The target is the DUF3558 domain-containing protein from a Chloroflexota bacterium, and its sequence, which may be one domain of the protein, is MARLTTLLLLAFVATACGSGPAASPSGQPSPAPSTAPPGSSSGGVPGDVAAFGGALRAAGATVTELGTFDPDPLGGRGVRLCVSGQLVNVYTFDTEQDRQAEADRIDPDDPGNLGTVMVSWAGKPRFWQRDRILVLYLGEDPAVEAGISGVLGQPFARGEGRPPPGPDSNAC
The starting design, a 65-residue minibinder, has the sequence PPPPFSYVVSIILDDNTYLVELDDDDDDLSPEELRDLADTVYDYYVSLSDEDAPGFYVKAIRVPA

Structure prediction before any mutation:
């Protein structure tokens, strides 16, 4: 059936397609002053990456922003963090509605199932969401998982994934 | 008639995407078979690579006809 496995390694055609060369958003989000309810919790997480990283640091983690990554097959924009020596992938969106639309694709009991896309995650995926971000952690450091959960609450999706390539594959 | 490629498998490595095309659509894969294909590709690639592939994953997608 699948000659694909043999072809995969010898005849790669890297086709950077899909969203195309999206111009980096210049950071012209509507700074819509939220007429939203005021009930933000102390040390809570606003909807963006810097605020998430700040909340993790306030909780005692070290956080370094490592750069961007291609968010496909999910949407938004990918920012990779190093959180206490572990990679944490953050997907940021222009609106909470866009974030929710992406979160809705993820099967809560099987995060490799995105509906029309099946993903073999390298590790046990856990997804959190808040405001305008999704957060993915594939590592096995319980302190990092607990730190993310302390800031964002319980993950809304988790599953088995695939064994990672090695014990340090999620290290940074 | 559907396009000649009904399924696309991608490898994502550190912001790079590699596409591998399946044979034509004579393989009518169920969702479970699509997952098994992605897992097989994942395991094969991992067996060939070092452990320096952070953020690595494999996806398989059914392209609508």
């Amino acid at each position: 059936m699948a000659r694909l496995t043999t072809l995969l390694l010898l005849a790669f055609v890297a086709t950077a397609c899909g969203s195309g060369p999206a111009a980096s958003p210049s950071g012209q989000p509507s700074p819509a002053p939220s007429t939203a309810p005021p009930g933000s919790s102390s040390g809570g997480v606003p909807g963006d990456v810097a605020a998430f990283g700040g909340a993790l640091r306030a909780a005692g983690a070290t956080v370094t922003e490592l750069g961007t990554f291609d968010p496909d097959p999910l949407g938004g924009r990918g920012v990779r963090l190093c959180v206490s020596g572990q990679l944490v992938n953050v997907y940021t969106f222009d609106t909470e509605q866009d974030r929710q639309a992406e979160a809705d694709r993820i099967d809560p009991d099987d995060p490799g199932n995105l509906g029309t896309v099946m993903v073999s995650w390298a590790g046990k995926p856990r997804f959190w969401q808040r405001d305008r971000i999704l957060v993915l952690y594939l590592g096995e450091d319980p302190a990092v998982e607990a730190g993310i959960s302390g800031v964002l609450g319980q993950p809304f999706a988790r599953g088995e994934g695939r064994p990672p390539p090695g014990p340090d594959s999620n290290a940074c | 008639p559907p396009p000649p490629f009904s399924y696309v498998v991608s490898i994502i490595l550190d912001d790079n995407t590699y596409l591998v095309e399946l044979d034509d659509d004579d393989d009518d894969l169920s969702p479970e078979e699509l997952r098994d294909l992605a897992d097989t590709v994942y395991d094969y690639y991992v067996s060939l690579s070092d452990e320096d592939a952070p953020g690595f994953y494999v996806k398989a997608i059914r392209v609508p006809a």
All structures and binding effects described here are computed; none is measured.

The first mutant combines p.Leu22Met, p.Asp39Gln and p.Val58His, and it is a poorer predicted binder than the starting design, which remains the current lead. In the lead, Asp39 on helix 1 hydrogen-bonds to the target's Ser120 through both its backbone and its side chain, and forms a salt bridge with the target's Arg162. Val58, on strand 3, pairs backbone to backbone with Ser120, while Leu22 on strand 2 has no steady contact. The mutant's pose is too uncertain to show what replaces these contacts. Glutamine is neutral, so the loss of the charge pairing with Arg162 probably contributes, although the three substitutions are not separated.

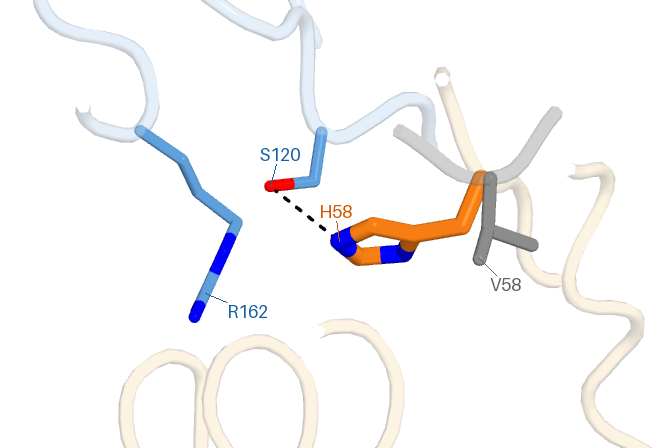
Close-up of p.Val58His with the target's Ser120 and Arg162; the old side chain is gray, the new one orange and the target's residues blue. Here and below, any dashes link polar atoms that lie close in one sampled model; some don't hold up in repeat predictions, and the text doesn't count them.

The second mutant carries p.Glu21Val, p.Leu22Tyr and p.Tyr42Phe, and its modelled interface improves. Positions 21 and 22 lie on strand 2 and have no steady target contact beforehand; Val21 and Tyr22 gain only marginal ones, near the target's Leu8 and Leu9. On helix 1, Phe42 keeps the packing of Tyr42 against Ser120, Ala122, Arg162 and Pro163, but gives up the side-chain hydrogen bond to the backbone of Pro163. The binder also settles into a somewhat different pose, in which Lys59 no longer packs against Pro73. The aromatic ring at position 42 appears to matter more than its hydroxyl, though the gain belongs to the set. All three substitutions enter the current lead.

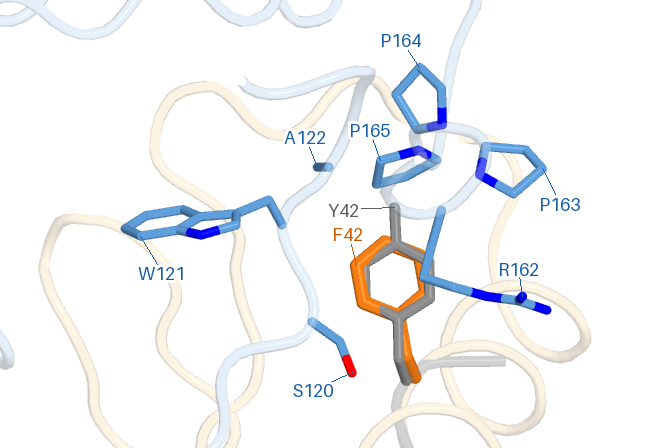
Close-up of p.Tyr42Phe with the target's Ser120, Trp121, Ala122, Arg162 and Pro163 to Pro165.

Next come p.Asp23Lys, p.Asp26Tyr and p.Asp43Trp, tested together. This mutant is a much poorer predicted binder and is dropped. Asp23 and Asp26 are loop residues without steady target contacts, whereas Asp43 on helix 1 forms a salt bridge with the target's Arg162. Tryptophan has no negative charge to offer that arginine, which is a likely part of the problem. The new pose is unreliable, however, and the two loop substitutions may contribute as well.

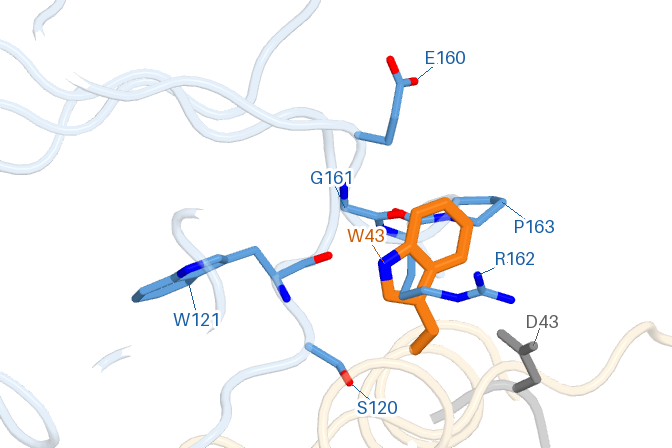
Close-up of p.Asp43Trp, laid onto the earlier design's pose, with the target's Ser120, Trp121, Glu160, Gly161, Arg162 and Pro163.

A single substitution follows, p.Ile12Phe on strand 1. The modelled interface deteriorates greatly, and isoleucine stays. Ile12 has no steady contact with the target, and Phe12 gains only a fleeting one with the target's Asp72, while the whole pose shifts. The extra bulk of phenylalanine may disturb how the binder sits, since no lost contact at this position accounts for the result.

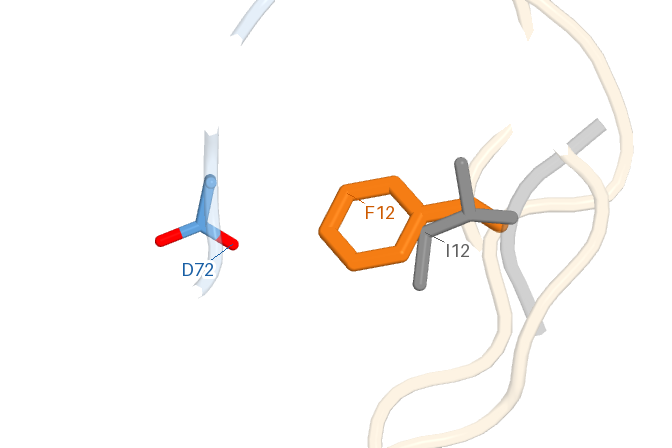
Close-up of p.Ile12Phe with the target's Asp72.

The mutant with p.Glu51Leu, p.Ala53Gly and p.Lys59Ile is a poorer predicted binder than the current lead. Glu51, in a loop, makes only slight contact with the target's Pro165 and Gly166, and Leu51 retains a little of the former. Nearby, Ala53 packs against Pro165 and hydrogen-bonds through its backbone to Ser169; Gly53 is left with a weak contact to Ser169. On strand 3, Lys59 forms a salt bridge with Asp72 and packs against Val117, whereas Ile59 packs against Pro73 instead. An uncharged isoleucine cannot pair with Asp72, which plausibly costs binding, but the pose also moves and the three effects remain entangled. None of these substitutions is kept.

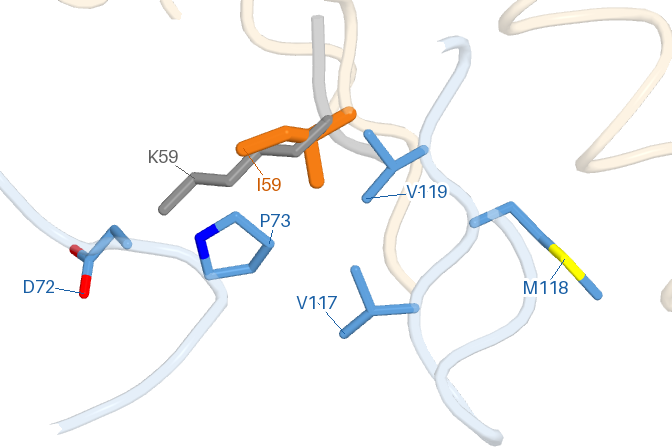
Close-up of p.Lys59Ile with the target's Asp72, Pro73, Val117, Met118 and Val119.

Another triple mutant joins p.Ala38Thr on helix 1 to p.Tyr57Arg and p.Val58Leu on strand 3. It is a much poorer predicted binder, and the current lead stands. Ala38 lies close to the target's Met118 and Ser120 without firm contact. Tyr57 does more: its side chain hydrogen-bonds to the backbone of Asp72, and it packs against Pro73, Val119 and Trp121. Val58 pairs through its backbone with Ser120. Arginine lacks the aromatic ring of Tyr57, which may weaken that packing, but the model does not place the mutant reliably enough to apportion the loss.

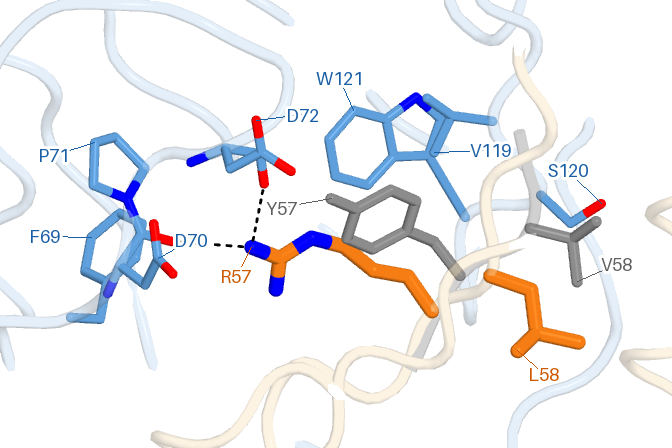
Close-up of p.Tyr57Arg and p.Val58Leu with the target's Phe69, Asp70, Pro71, Asp72, Val119, Ser120 and Trp121.

At loop position 53, p.Ala53Leu is tested alone, and the mutant is a better predicted binder. Leu53 still packs against the target's Pro165 but loses the backbone hydrogen bond that Ala53 makes to Ser169. The backbone of the neighbouring Asp52 takes up a bond to Ser169, while the binder's Tyr18 now packs against the target's Phe12, and Phe42 against Trp121. The larger nonpolar side chain probably suits the proline surface better than alanine does. Leu53 joins the current lead.

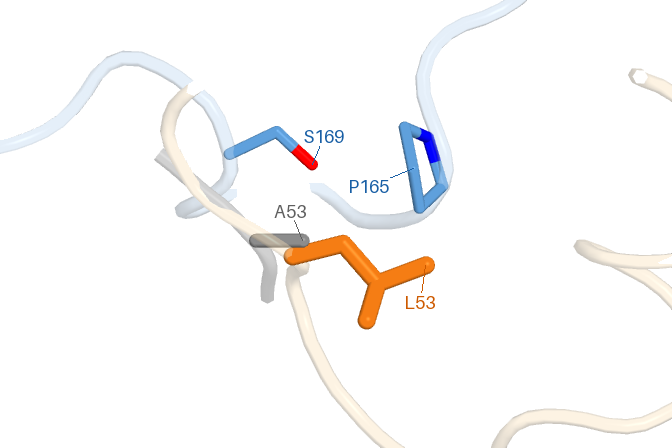
Close-up of p.Ala53Leu with the target's Pro165 and Ser169.

One residue further along the same loop, p.Pro54Lys yields a poorer predicted binder, so proline is retained. Pro54 only grazes the target's Leu87 and Ser169. The side chain of Lys54 gains hydrogen bonds to the backbones of Asp168 and Ala171, and Asp52 picks up contacts with Gly166 and the backbone of Asp168. In exchange, Asp52 loses its backbone bond to Ser169, and Lys59 its packing against Val117. The tally of contacts does not clearly explain the decline; new polar contacts are evidently no guarantee of a better prediction.

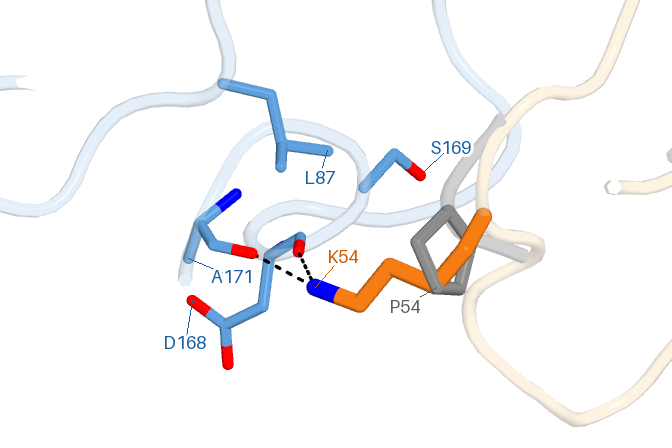
Close-up of p.Pro54Lys with the target's Leu87, Asp168, Ser169 and Ala171.

The combination of p.Asp24Ile, p.Leu34Tyr and p.Tyr57Ile gives a much poorer predicted binder and is rejected. Asp24 is a loop residue with only slight contact to the target's Leu4, and Leu34 on helix 1 packs against Met118. Tyr57 again provides a side-chain hydrogen bond to the backbone of Asp72 and packing against Pro73, Val119 and Trp121. Isoleucine can offer neither the hydroxyl nor the ring of tyrosine, a plausible source of loss, but with no dependable pose the shares of the three substitutions stay unknown.

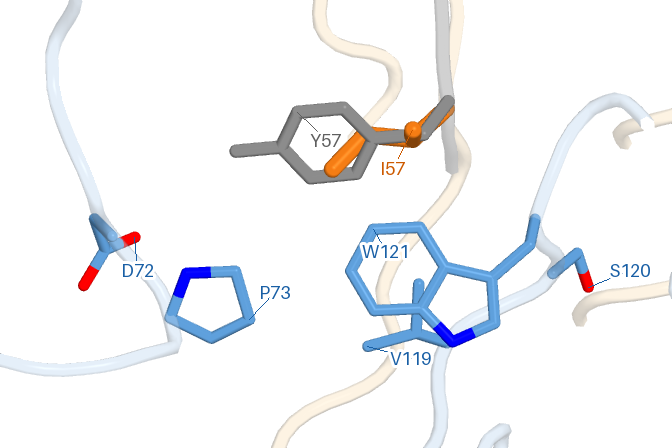
Close-up of p.Tyr57Ile with the target's Asp72, Pro73, Val119, Ser120 and Trp121.

In the next mutant, p.Asn16Arg on strand 2, p.Arg35Met on helix 1 and p.Asp52Pro in a loop are introduced together, and the modelled interface improves. Asn16 has only a faint contact with the target's Thr15, and Arg16 has no steady one. Arg35 gives up a salt bridge with Asp110, yet Met35 keeps the packing against Gly112 and Met118 and adds Asn113. Asp52 packs against Asp168 and bonds through its backbone to Ser169; Pro52 does neither. Removing one of two like charges, Asp52 beside Asp168, may help, though the benefit cannot be assigned to any one substitution. All three pass into the current lead.

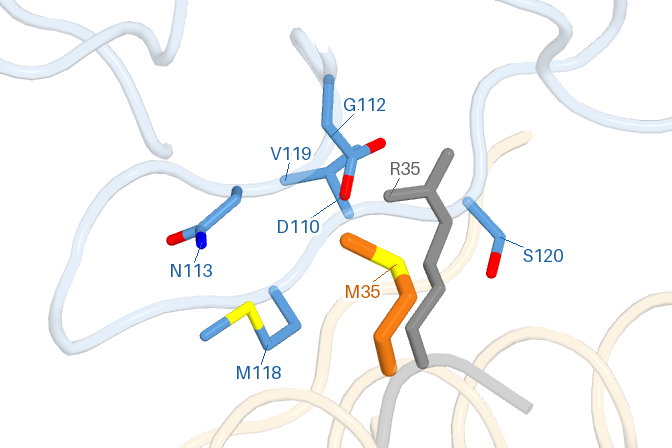
Close-up of p.Arg35Met with the target's Asp110, Gly112, Asn113, Met118, Val119 and Ser120.

The strand 2 substitution p.Val20Ala, made alone, produces a poorer predicted binder. Val20 has no steady target contact, and Ala20 gains a marginal one with the target's Leu9. The interface contacts therefore do not explain the decline, and valine stays in place.

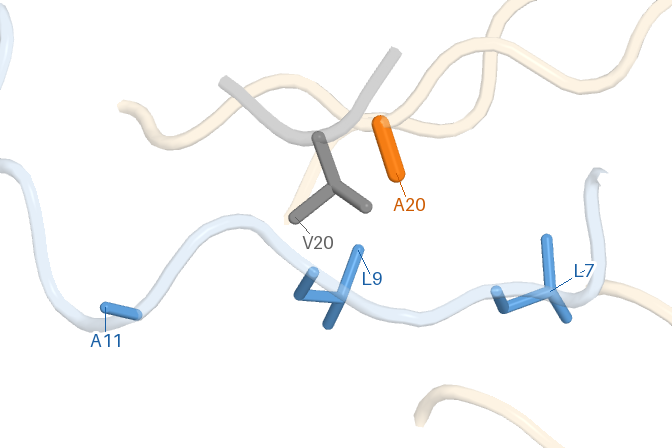
Close-up of p.Val20Ala with the target's Leu7, Leu9 and Ala11.

A further triple mutant, with p.Asp15Leu, p.Leu19Tyr and p.Phe42Glu, is a much poorer predicted binder than the current lead. Asp15 sits in a loop without steady contact, and Leu19 on strand 2 only skims the target's Ala11 and Val13. Phe42 is more deeply engaged, packing against Ser120, Trp121, Ala122 and Arg162. Glutamate replaces a nonpolar ring with a charged chain, which probably suits Trp121 and Ala122 badly, whatever it might offer Arg162. The pose is not trustworthy and the other two substitutions may matter too, so the lead is unchanged.

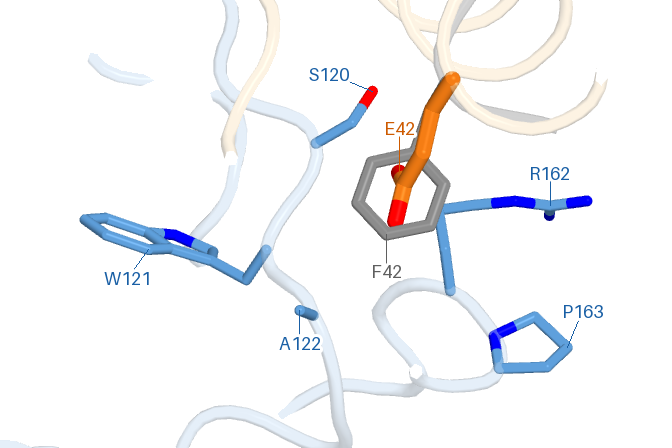
Close-up of p.Phe42Glu, laid onto the earlier design's pose, with the target's Ser120, Trp121, Ala122, Arg162 and Pro163.

The mutant bearing p.Met35Arg, p.Pro54Lys and p.Lys59Ala also shows a greatly deteriorated modelled interface. Arg35 recovers the salt bridge with the target's Asp110 but packs only against Met118, losing Gly112 and Asn113. The side chain of Lys54 gains a hydrogen bond to the backbone of Ala171. Ala59 contacts Pro73, replacing the salt bridge to Asp72 and the packing on Val117 made by Lys59. As the pose shifts, Asp14 loses a salt bridge with Arg80, Ala38 a backbone bond to Ser120, and Phe42 its packing on Trp121. These combined losses probably outweigh the gains, and the lead carries on unaltered.

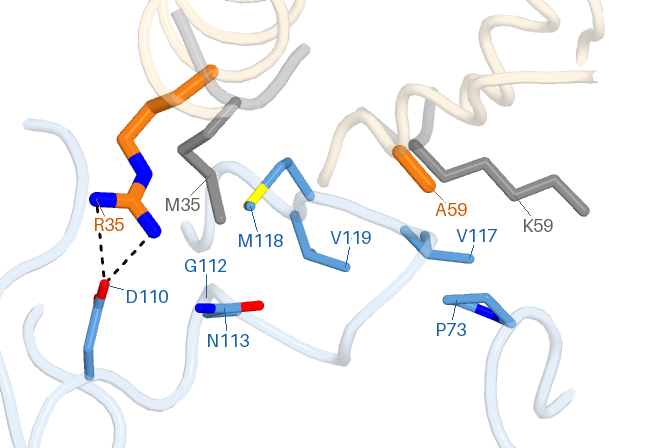
Close-up of p.Met35Arg and p.Lys59Ala with the target's Pro73, Asp110, Gly112, Asn113, Val117, Met118 and Val119.

With p.Leu34Phe, p.Ala38Tyr and p.Ala60Ile together, the result is a much poorer predicted binder. Leu34 and Ala38 both lie on helix 1, the first packing against the target's Met118 and the second bonding through its backbone to Ser120. Ala60, on strand 3, pairs backbone to backbone with Met118. All three replacements are bulkier, so crowding is a reasonable suspicion, but the uncertain pose cannot confirm it. None is carried forward.

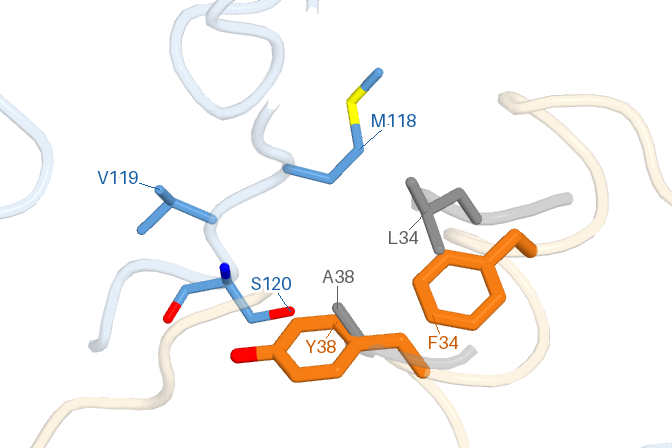
Close-up of p.Leu34Phe and p.Ala38Tyr, laid onto the earlier design's pose, with the target's Met118, Val119 and Ser120.

On strand 2, p.Tyr18Ala leaves the predicted binding essentially unchanged, and the current lead keeps tyrosine. Tyr18 has only a slight contact with the target's Ala14. Ala18 packs against Phe12, and the neighbouring Thr17 gains a backbone pairing with Val13. The tyrosine side chain apparently contributes little here, in keeping with its sparse contact.

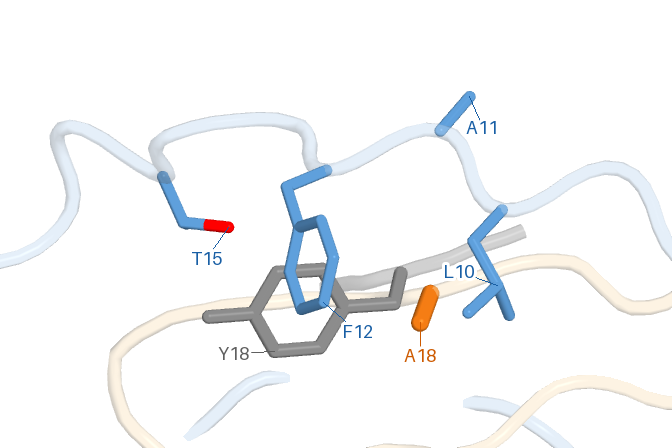
Close-up of p.Tyr18Ala with the target's Leu10, Ala11, Phe12 and Thr15.

The mutant combining p.Val21Phe, p.Leu34His and p.Ile61Leu is a much poorer predicted binder, and all three substitutions are discarded. Val21 on strand 2 barely meets the target's Leu7, Leu34 packs against Met118, and Ile61 on strand 3 packs against Val117. Histidine is more polar than leucine and may be a worse partner for Met118. No reliable pose is available to test this, nor to weigh the changes at positions 21 and 61.

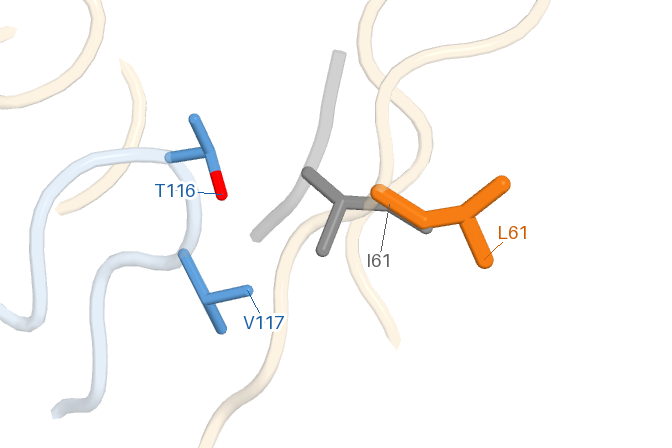
Close-up of p.Ile61Leu, laid onto the earlier design's pose, with the target's Thr116 and Val117.

Positions 35 and 54 change again in a mutant with p.Thr17Leu, p.Met35Arg and p.Pro54Lys, whose modelled interface deteriorates greatly. On strand 2, Thr17 has a weak contact with the target's Thr15, and Leu17 an equally weak one with Phe12. Arg35 regains the salt bridge with Asp110 and keeps Gly112, but loses the packing on Asn113 and Met118. The Lys54 side chain bonds to the backbones of Asp168 and Ala171, and Asp15 forms a salt bridge with Arg80. The loss of nonpolar packing by Met35 may count for more than these polar gains, although the pose shifts and the effects are not isolated. Met35 and Pro54 remain in the lead.

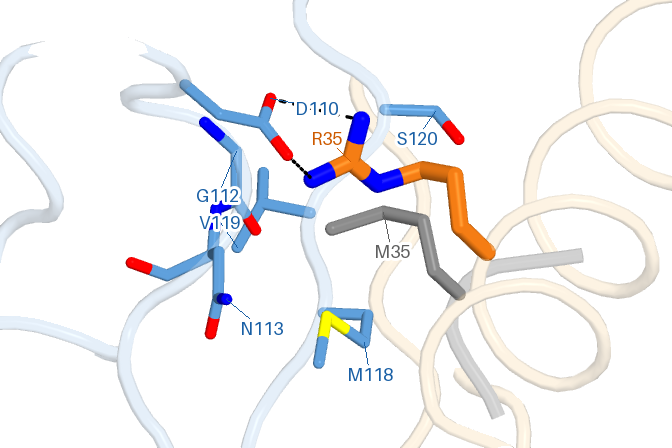
Close-up of p.Met35Arg with the target's Asp110, Gly112, Asn113, Met118, Val119 and Ser120.

The substitution p.Asp14Asn, made alone in a binder loop, gives a much poorer predicted binder. Asp14 forms a salt bridge with the target's Arg80; Asn14 has no steady contact, although the adjacent Asp15 now packs against Phe69. Asparagine is close to aspartate in size but neutral, so the missing charge is the likeliest cause. Asp14 is retained.

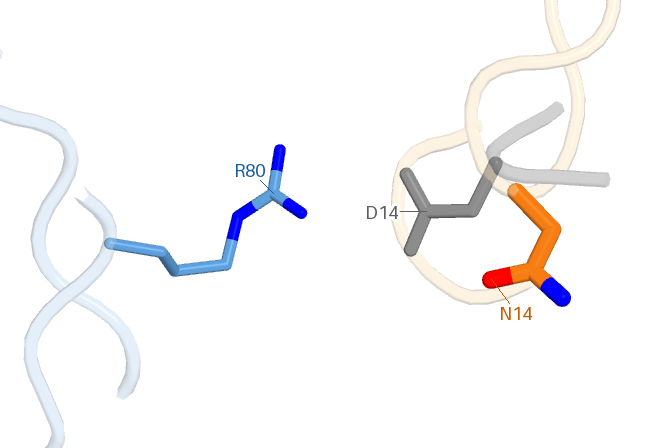
Close-up of p.Asp14Asn with the target's Arg80.

The best design overall is therefore the one that carries Arg16, Val21, Tyr22, Met35, Phe42, Pro52 and Leu53, and it is a much better predicted binder than the starting design. Its sequence is PPPPFSYVVSIILDDRTYLVVYDDDDDDLSPEELMDLADTVFDYYVSLSDEPLPGFYVKAIRVPA

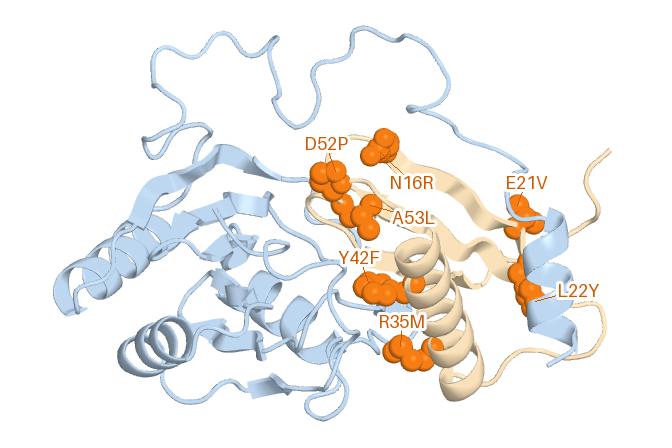
The whole final complex, with the target in pale blue, the binder in pale orange and the side chains that differ from the starting design as orange spheres.

For this target, the predictions favor a binder whose helix 1 combines nonpolar packing with well-placed negative charge. Leu34 and Met35 pack against Met118, and Phe42 covers Ser120, Trp121, Ala122 and Arg162. Every polar or larger aromatic replacement tried at position 34 belongs to a much poorer mutant, but always alongside other changes. At position 35, methionine appears in an improved combination and arginine in two much poorer ones, so the preference is consistent but not isolated. Asp39 and Asp43 face Arg162 and are best left acidic, again on evidence from combined substitutions.

The clearest lessons come from single changes. A negative charge at position 14 suits Arg80, and leucine at position 53 suits Pro165 better than alanine. Lysine at position 54 is unfavorable despite its new hydrogen bonds, and positions 12 and 20 are best left as isoleucine and valine even though they scarcely touch the target. Tyr18, by contrast, tolerates alanine.

On strand 3, the predictions favor keeping Tyr57 for Asp72 and its nonpolar surroundings, Lys59 for its charge pairing with Asp72, and the backbone pairing of Val58 and Ala60 with Ser120 and Met118. Every mutant altered along this strand is a poorer predicted binder, though none isolates a single position. What to avoid, then, is neutralizing the charged pairs at Arg80, Arg162 and Asp72, placing charge where Phe42 packs, and assuming that an added hydrogen bond or salt bridge will repay lost packing.